# A minibinder on the helical face of a ferredoxin

The starting design is a 63-residue helical minibinder that lays its first and third helices against a ferredoxin from the Terrabacteria group. Every structure and binding outcome here comes from computer prediction, not from measurement.

Target sequence: MTNSPIPASSTSETALQQGVLQQSVDALALTSIQRHVLICADQSIPKCCDKAASLEAWDYLKNRLKELKLDIPTAERPTSIFRTKVHCLRVCQKGPILLVYPDGVWYHSATPSVIERIIQEHLIGGQVVEEYAFLSHPLPDLPQP

Starting binder: GSEREKRRRFYATIDEFYEKIKAGMSEEEFREEVRRVVREKGLDEKEFLKIAEYLYKFVRKNQ

Folding the sequences together gives this model.
């Protein structure tokens, strides 16, 4: 009675999985991100604001960042601003709630006109929009290799 | 300072203008209202128009 060899190819599967994820990393330019904007929108139970209003704010943020080319890196600015719609940021008052990391600035009442001001003054101009900010808690720097 | 107050006034005007756009504006009414507001409040016309035009297009595209 002879034993059949069992093929091993775990290296090939790992390389394939890394290749698929690397395509996403490249396509989304994930390593160019220097700011991440999160907005609470599209909640099934809209406690912080009307669902339609939160979706309007999300659409404005997404489309305006794209129109200004802030969501992709450029030769003049090799960084980008990433944006994510989340169902809950756990602050259920005075929505839409908008959060900017790593700055750690939390905004209330982020309607389209307020988002426009945040884009121009904070994301482009580097100045927090104090009228709508209710917390500034920058994330700590991480050690660099 | 005075620069910060000018920026607040500018964006307060943008917010009021956005509400008017959402209530309904023809393109002719939009252009007339931009001229009126810029003159009355002493705004930078080029900067205001850039934002106002985007807001107008945004609202119209979603209606």
């Amino acid at each position: 009675m002879t034993n059949s060899p069992i093929p091993a190819s775990s290296t090939s599967e790992t390389a394939l999985q890394q290749g698929v994820l690397q395509q996403s990393v490249d396509a989304l330019a994930l390593t160019s991100i220097q700011r991440h904007v999160l907005i609470c929108a599209d909640q099934s139970i809209p406690k912080c604001c009307d669902k339609a209003a939160s979706l309007e704010a999300w659409d404005y943020l997404k489309n305006r960042l794209k129109e200004l080319k802030l969501d992709i890196p450029t030769a003049e600015r090799p960084t980008s601003i990433f944006r994510t719609k989340v169902h809950c940021l756990r602050v259920c008052q005075k929505g839409p709630i908008l959060l900017v990391y790593p700055d750690g600035v939390w905004y209330h009442s982020a309607t389209p006109s307020v988002i426009e001001r945040i884009i121009q003054e904070h994301l482009i101009g580097g100045q927090v929009v104090e009228e709508y900010a209710f917390l500034s808690h920058p994330l700590p720097d991480l050690p660099q290799p | 300072g005075s620069e910060r107050e000018k920026r607040r006034r500018f964006y307060a005007t943008i917010d009021e203008f956005y509400e008017k756009i959402k209530a309904g504006m023809s393109e002719e009414e939009f252009r007339e209202e931009v001229r009126r507001v810029v003159r009355e409040k002493g705004l930078d016309e080029k900067e205001f128009l850039k934002i106002a035009e985007y807001l107008y297009k945004f609202v119209r595209k979603n209606q």

On the binder's first helix, R8 forms a salt bridge with target E131, and Y11 lies across R117, Q120 and E121. Binder D15 hydrogen-bonds to S113, while Y18 and K22 both reach target E56. On the third helix, binder Y54, L55 and F58 gather around target Y60, and I51 rests against E116.

Each mutant is built from the working design, the best so far, and compared with it. Swaps are always in the binder.

## The aromatic residues and their neighbors

Binder Y18 hydrogen-bonds to target E56 and touches P112, while L55 leans on Y60. Are Y18->E and L55->I worth making? Probably not; binding is predicted to fall. I55 still meets Y60, but E18 finds no lasting partner, and the salt bridge from K22 to E56 disappears. A glutamate likely sits poorly beside the acidic E56. The starting design stays.

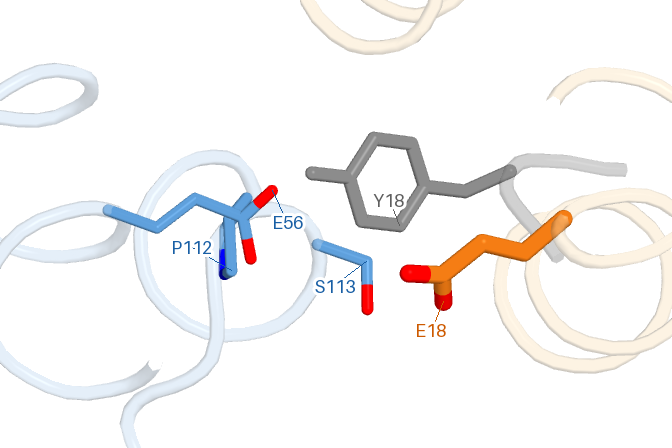
Y18->E beside target E56, P112 and S113, with the old side chain gray, the new one orange and target residues blue. In every panel, a dashed line is a polar contact in that particular model; the discussion ignores those that don't recur across predictions.

How does Y18->N fare alongside F58->W, which enlarges the ring lying against target E56, D59 and Y60? It probably underperforms the working design by a wide margin. No reliable binding arrangement emerges, so there are no new contacts to inspect. Asparagine may be too short to reach P112, or tryptophan too bulky beside Y60.

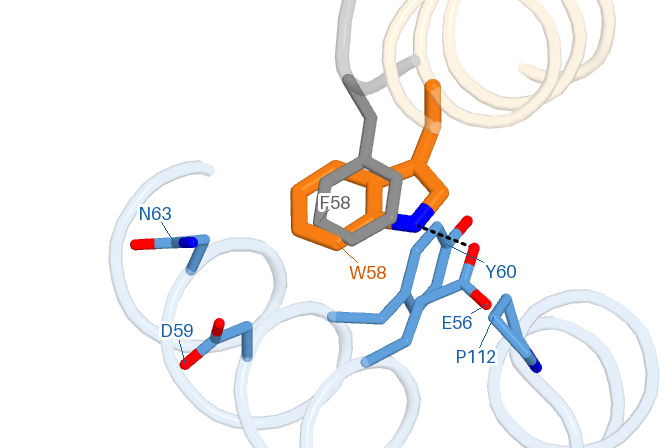
F58->W near target E56, D59, Y60, N63 and P112.

Y11->F removes the hydroxyl from the ring over target R117, Q120 and E121, and K22->I replaces the lysine paired with E56. Is this mutant predicted to bind better? No, far worse, and its placement is uncertain. Both swaps take a polar group away from charged target residues, which may be the cost.

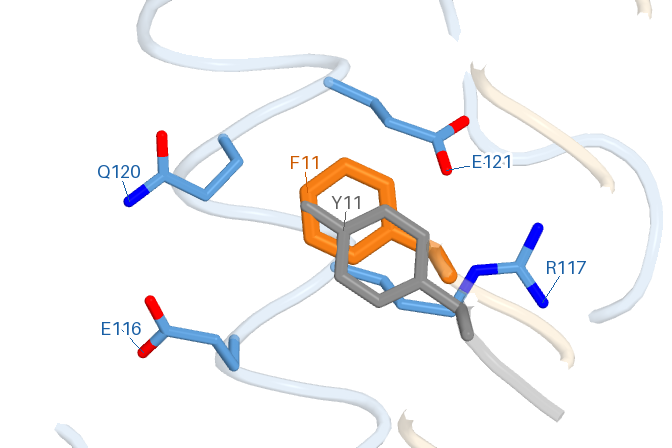
Y11->F near target E116, R117, Q120 and E121.

Binder Y54 contacts target Y60, R64 and E67 and hydrogen-bonds to the backbone of R64; L55 also touches Y60. After Y54->L and L55->Y, how well does the binder bind? Probably much less well, with no dependable docking. Moving the ring one position turns it about 100 degrees around the helix, so it is unlikely to cover the same surface.

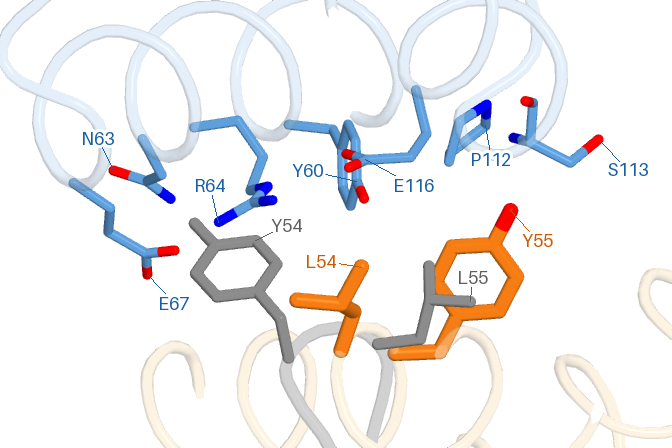
Y54->L and L55->Y around target Y60, N63, R64, E67 and E116.

Binder I14 grazes target S113, I51 meets E116, and F58 covers E56, D59 and Y60. Does a mutant with I14->G, I51->V and F58->V retain, exceed or fall short of the working design's binding? It is predicted to fall far short, and cannot be placed with confidence. Every swap removes hydrophobic bulk, and glycine may also loosen the helix.

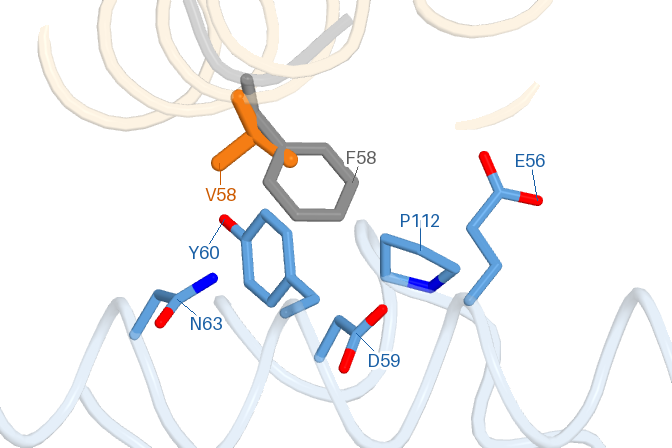
F58->V near target E56, D59, Y60, N63 and P112.

Is it worth combining R7->Y, where the arginine only brushes target E121, with I51->S beside E116 and F58->L beside Y60? Probably not; a steep drop in binding is predicted, and no convincing complex forms. Losing nonpolar surface at 51 and the flat ring at 58 could each contribute, though this mutant cannot separate them.

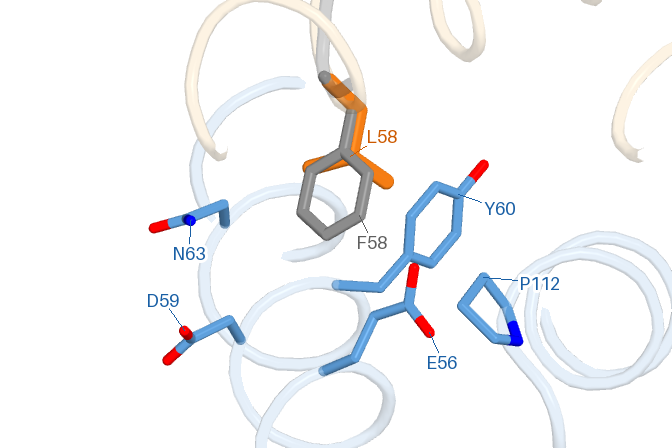
F58->L, laid onto the earlier design's pose, near target E56, D59, Y60, N63 and P112.

## Along the first and third helices

Binder R4 skims target E130, R8 pairs with E131, and D15 hydrogen-bonds to S113. How does the mutant with R4->Q, R8->K and D15->N compare? It probably underperforms the working design. N15 keeps the bond to S113 and adds one to Y132, but Q4 has no steady contact and K8 merely grazes R117 and E131. The lost salt bridge is a plausible cause.

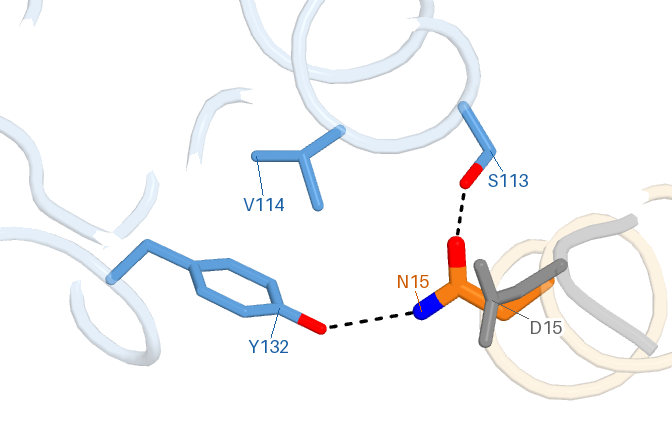
D15->N near target S113, V114 and Y132.

Is R4->Y, at the fringe near target E130, predicted to improve binding when joined by I51->L against E116? No, binding is predicted to be far worse, without a trustworthy pose. Leucine is the size of isoleucine but branches differently, so shape may matter at 51, although the new tyrosine could also be responsible.

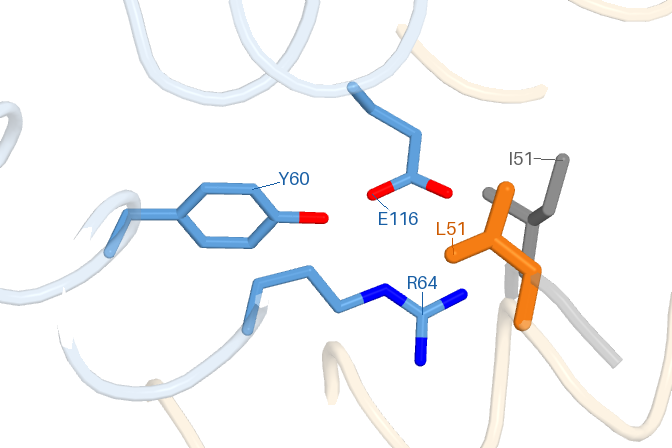
I51->L near target Y60, R64 and E116.

Binder Y11 spans target R117, Q120 and E121, Y18 touches E56 and P112, and L55 meets Y60. How well does it bind after Y11->E, Y18->K and L55->M? Probably far less well; the prediction settles on no clear arrangement. Flexible charged side chains likely cannot replace the broad surfaces of the rings, and the methionine's own effect is hidden.

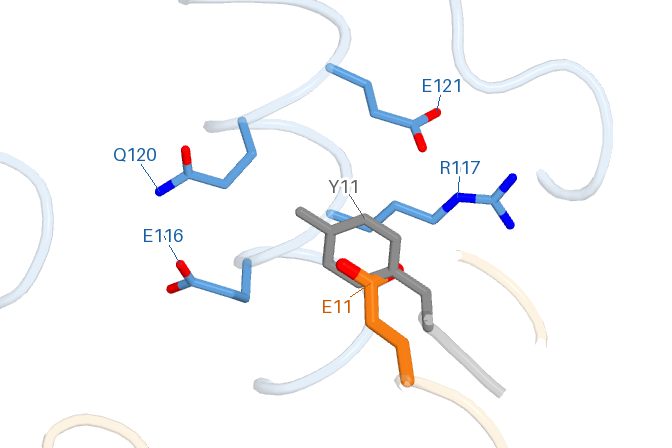
Y11->E, laid onto the earlier design's pose, near target E116, R117, Q120 and E121.

D15->E lengthens the residue bonded to target S113, K22->L replaces the partner of E56, and L55->V shortens the contact with Y60. Does this mutant keep pace with the working design? It is predicted to fall well behind, again without a secure position. Both mutants that make position 22 hydrophobic have fared badly, hinting that its charge matters, but each carries other swaps.

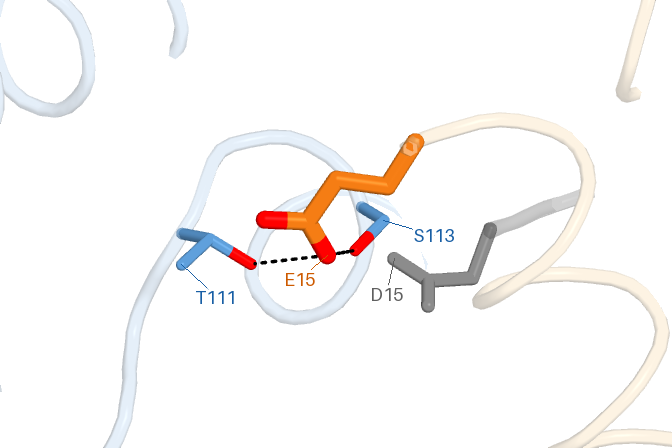
D15->E near target T111 and S113.

Is D15->E, beside target S113, worthwhile with Y54->F, which removes the hydroxyl from the ring against Y60, R64 and E67? Probably, yes. A gain in binding is predicted. E15 still touches S113, and F54 keeps the old ring's neighbors and adds N63, although both positions lose their hydrogen bonds. Binder F58 and K61 now reach N63 too. The third helix may be seating more closely, but neither swap can be credited alone. This becomes the working design.

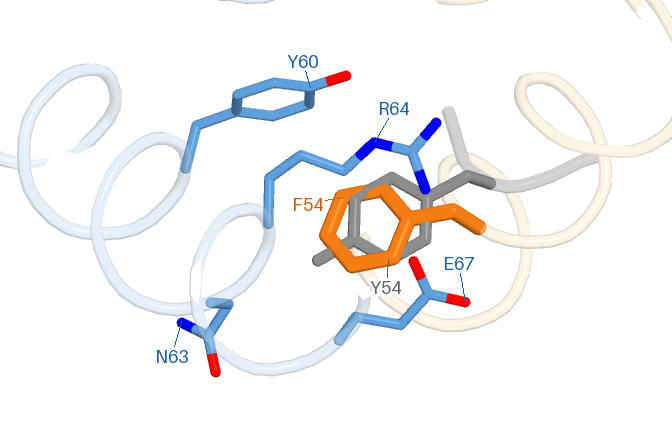
Y54->F near target Y60, N63, R64 and E67.

Binder E15 now rests on target S113, Y18 on E56 and P112, and F58 on D59, Y60 and N63. How do E15->Q, Y18->F and F58->L measure up? They probably underperform badly, leaving the binder's position unresolved. Every replacement of F58 so far has accompanied a large loss, which suggests that its ring suits this spot.

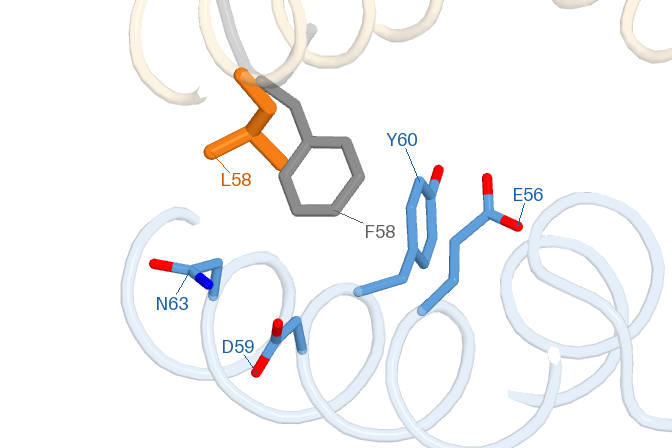
F58->L, laid onto the earlier design's pose, near target E56, D59, Y60 and N63.

K22->E reverses the charge paired with target E56, and I51->K puts a positive charge against E116. Is this the better binder? No, it is predicted to be much worse, with no credible docking. E22 would likely repel E56, and any attraction between K51 and E116 may not repay the loss of isoleucine's nonpolar contact.

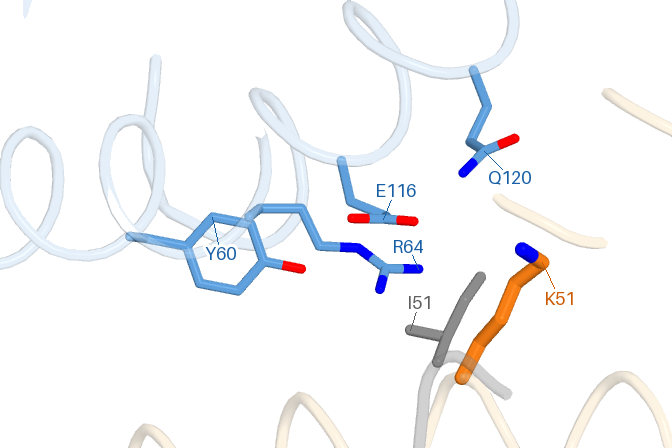
I51->K near target Y60, R64, E116 and Q120.

## The center and rim of the interface

Binder Y11 currently lies on target E116, R117 and Q120, while E28 and N62 have no regular target contact. After Y11->W, E28->K and N62->R, how well does it bind? Probably better than before. W11 extends to E121 and hydrogen-bonds to it. R62 lies against E56 and forms a salt bridge with D59, while K28, on the second helix, stays out of contact. The larger ring and the new charge pair are both plausible contributors, and all three swaps carry forward.

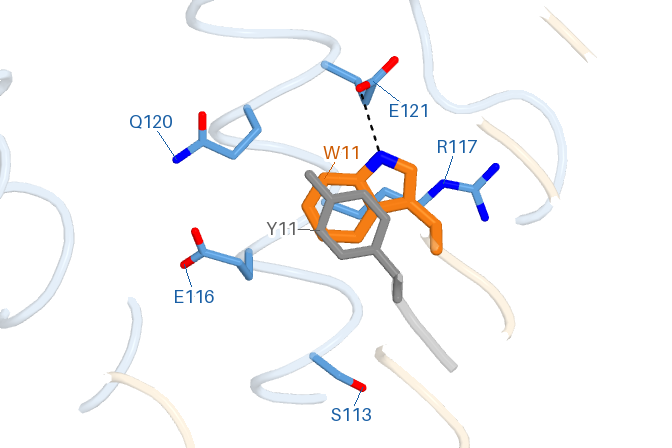
Y11->W near target S113, E116, R117, Q120 and E121.

W11->Y changes the ring bonded to target E121, E15->D shortens a side chain now bonded to Y132, and R62->N replaces the partner of D59. Is binding retained, exceeded or reduced? It is predicted to be reduced. D15 regains its hydrogen bond to S113, but Y11 loses Q120 and the bond to E121, and N62 lets go of the target. Since K28 is still present, this points to the restored positions mattering as a group. The working design stands.

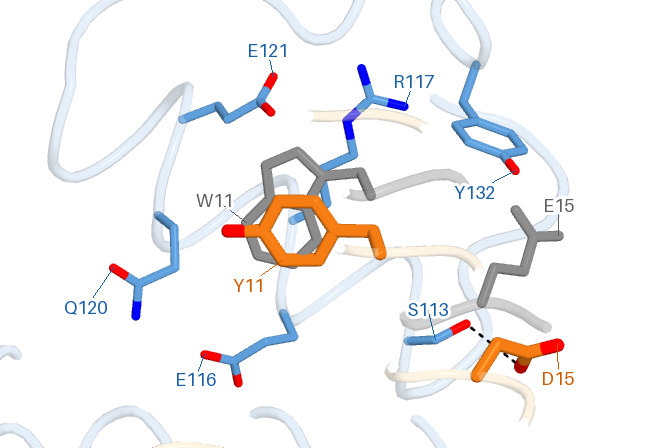
W11->Y and E15->D near target S113, E116, R117, Q120, E121 and Y132.

In the working design, R7 pairs with target E121, I51 touches E116, and R62 pairs with D59. Are R7->K, I51->Q and R62->L worth trying? Probably not; binding is predicted to fall sharply. Q51 hydrogen-bonds to R64 and touches Q120 but leaves E116. K7 hardly reaches E121, and L62 keeps only the contact with E56. A new hydrogen bond apparently cannot offset the lost salt bridges and isoleucine contact.

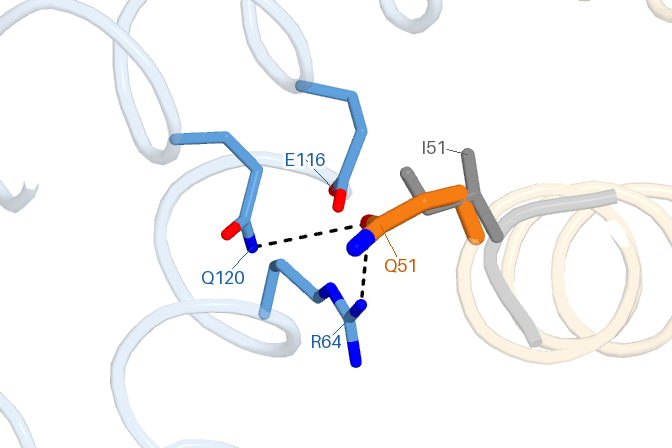
I51->Q near target R64, E116 and Q120.

Binder R4 has no stable contact at this stage, and Y18 sits against target P112 and S113. How do R4->K and Y18->F compare with the working design? They probably match it. K4 stays clear of the target, and F18 keeps the same neighbors, suggesting that the ring matters more than the hydroxyl here. That also shifts suspicion for the earlier loss with Y18->F toward E15->Q or F58->L. Neither swap is kept.

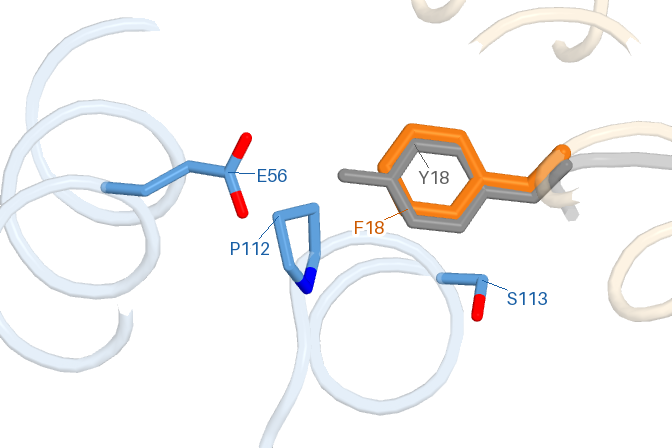
Y18->F near target E56, P112 and S113.

Binder K50 makes no sustained target contact, and L55 touches Y60 and P112. Is the mutant with K50->E and L55->M predicted to bind better? Yes, it is. E50 forms a salt bridge with target R64, despite lying close to the acidic E67 and E116. M55 keeps Y60 and trades P112 for S113 and E116. The new charge pair and methionine's flexible reach may both help, and this becomes the working design.

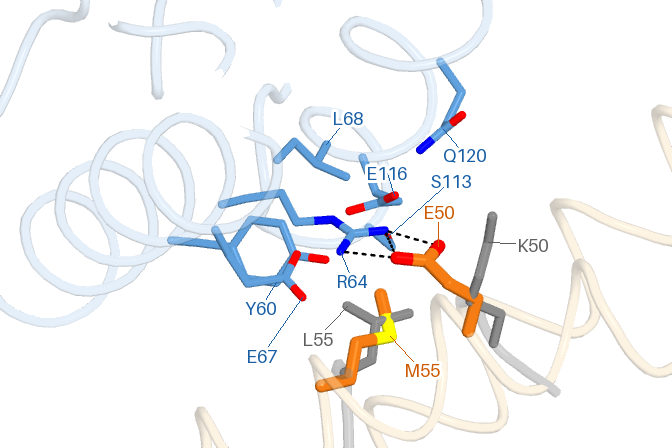
L55->M and K50->E near target Y60, R64, E67, S113 and E116.

Binder I51 rests on target E116, and F54 covers Y60, N63, R64 and E67. How well does it bind after I51->R and F54->D? Probably far less well than before. R51 pairs with E116 and D54 with R64, yet each also lands near a like charge: R51 by R64, and D54 by E67 and E116. Position 54 loses Y60, and E50 loses its salt bridge. Among such mixed charges, new ion pairs seem a poor substitute for nonpolar packing, and the swaps are dropped.

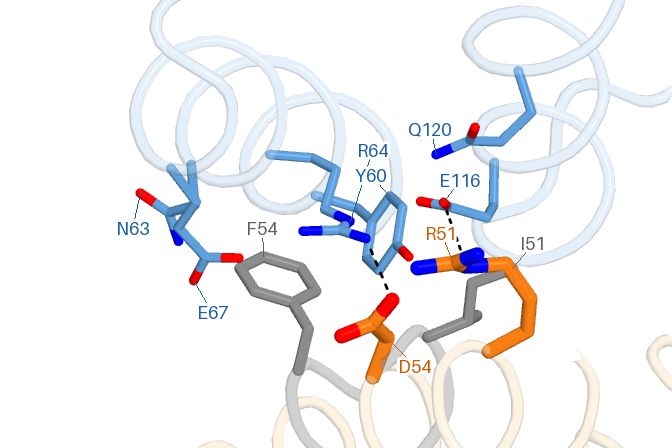
F54->D and I51->R near target Y60, N63, R64, E67, E116 and Q120.

## What this ferredoxin wants from a binder

The best design overall carries Y11->W, D15->E, E28->K, K50->E, Y54->F, L55->M and N62->R. It is predicted to bind far better than the starting design, with a confidently modelled interface.

Final binder: GSEREKRRRFWATIEEFYEKIKAGMSEKEFREEVRRVVREKGLDEKEFLEIAEFMYKFVRKRQ

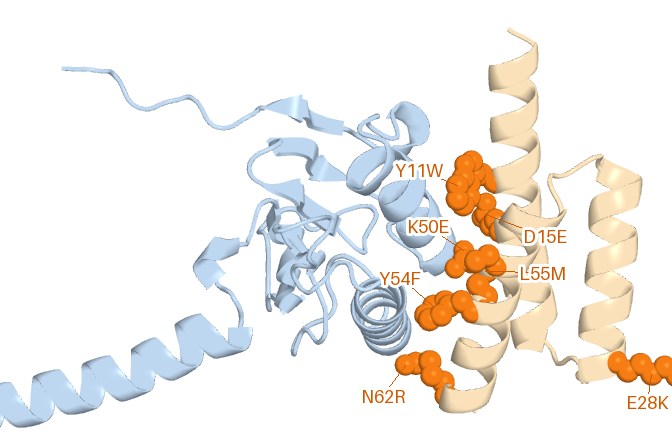
The final complex, with the target pale blue, the binder pale orange and side chains that differ from the start as orange spheres.

Because every mutant combines swaps, preferences at single positions remain inferences. The predictions favor an aromatic and nonpolar center: tryptophan at binder position 11 across target E116, R117, Q120 and E121, tyrosine or phenylalanine at 18 against P112, and phenylalanines at 54 and 58 with methionine at 55 around Y60. Isoleucine appears to suit 51, beside E116, since every replacement accompanies a large predicted loss.

At the rim, they favor complementary charges, with binder K22 facing target E56, R62 facing D59 and E50 facing R64. Glutamate fits at 15, beside S113, though its own contribution is unclear. The predictions argue against trading the rings for small or charged side chains, putting acids next to E56, and giving up nonpolar contact at 51 or 54 to gain a hydrogen bond or salt bridge.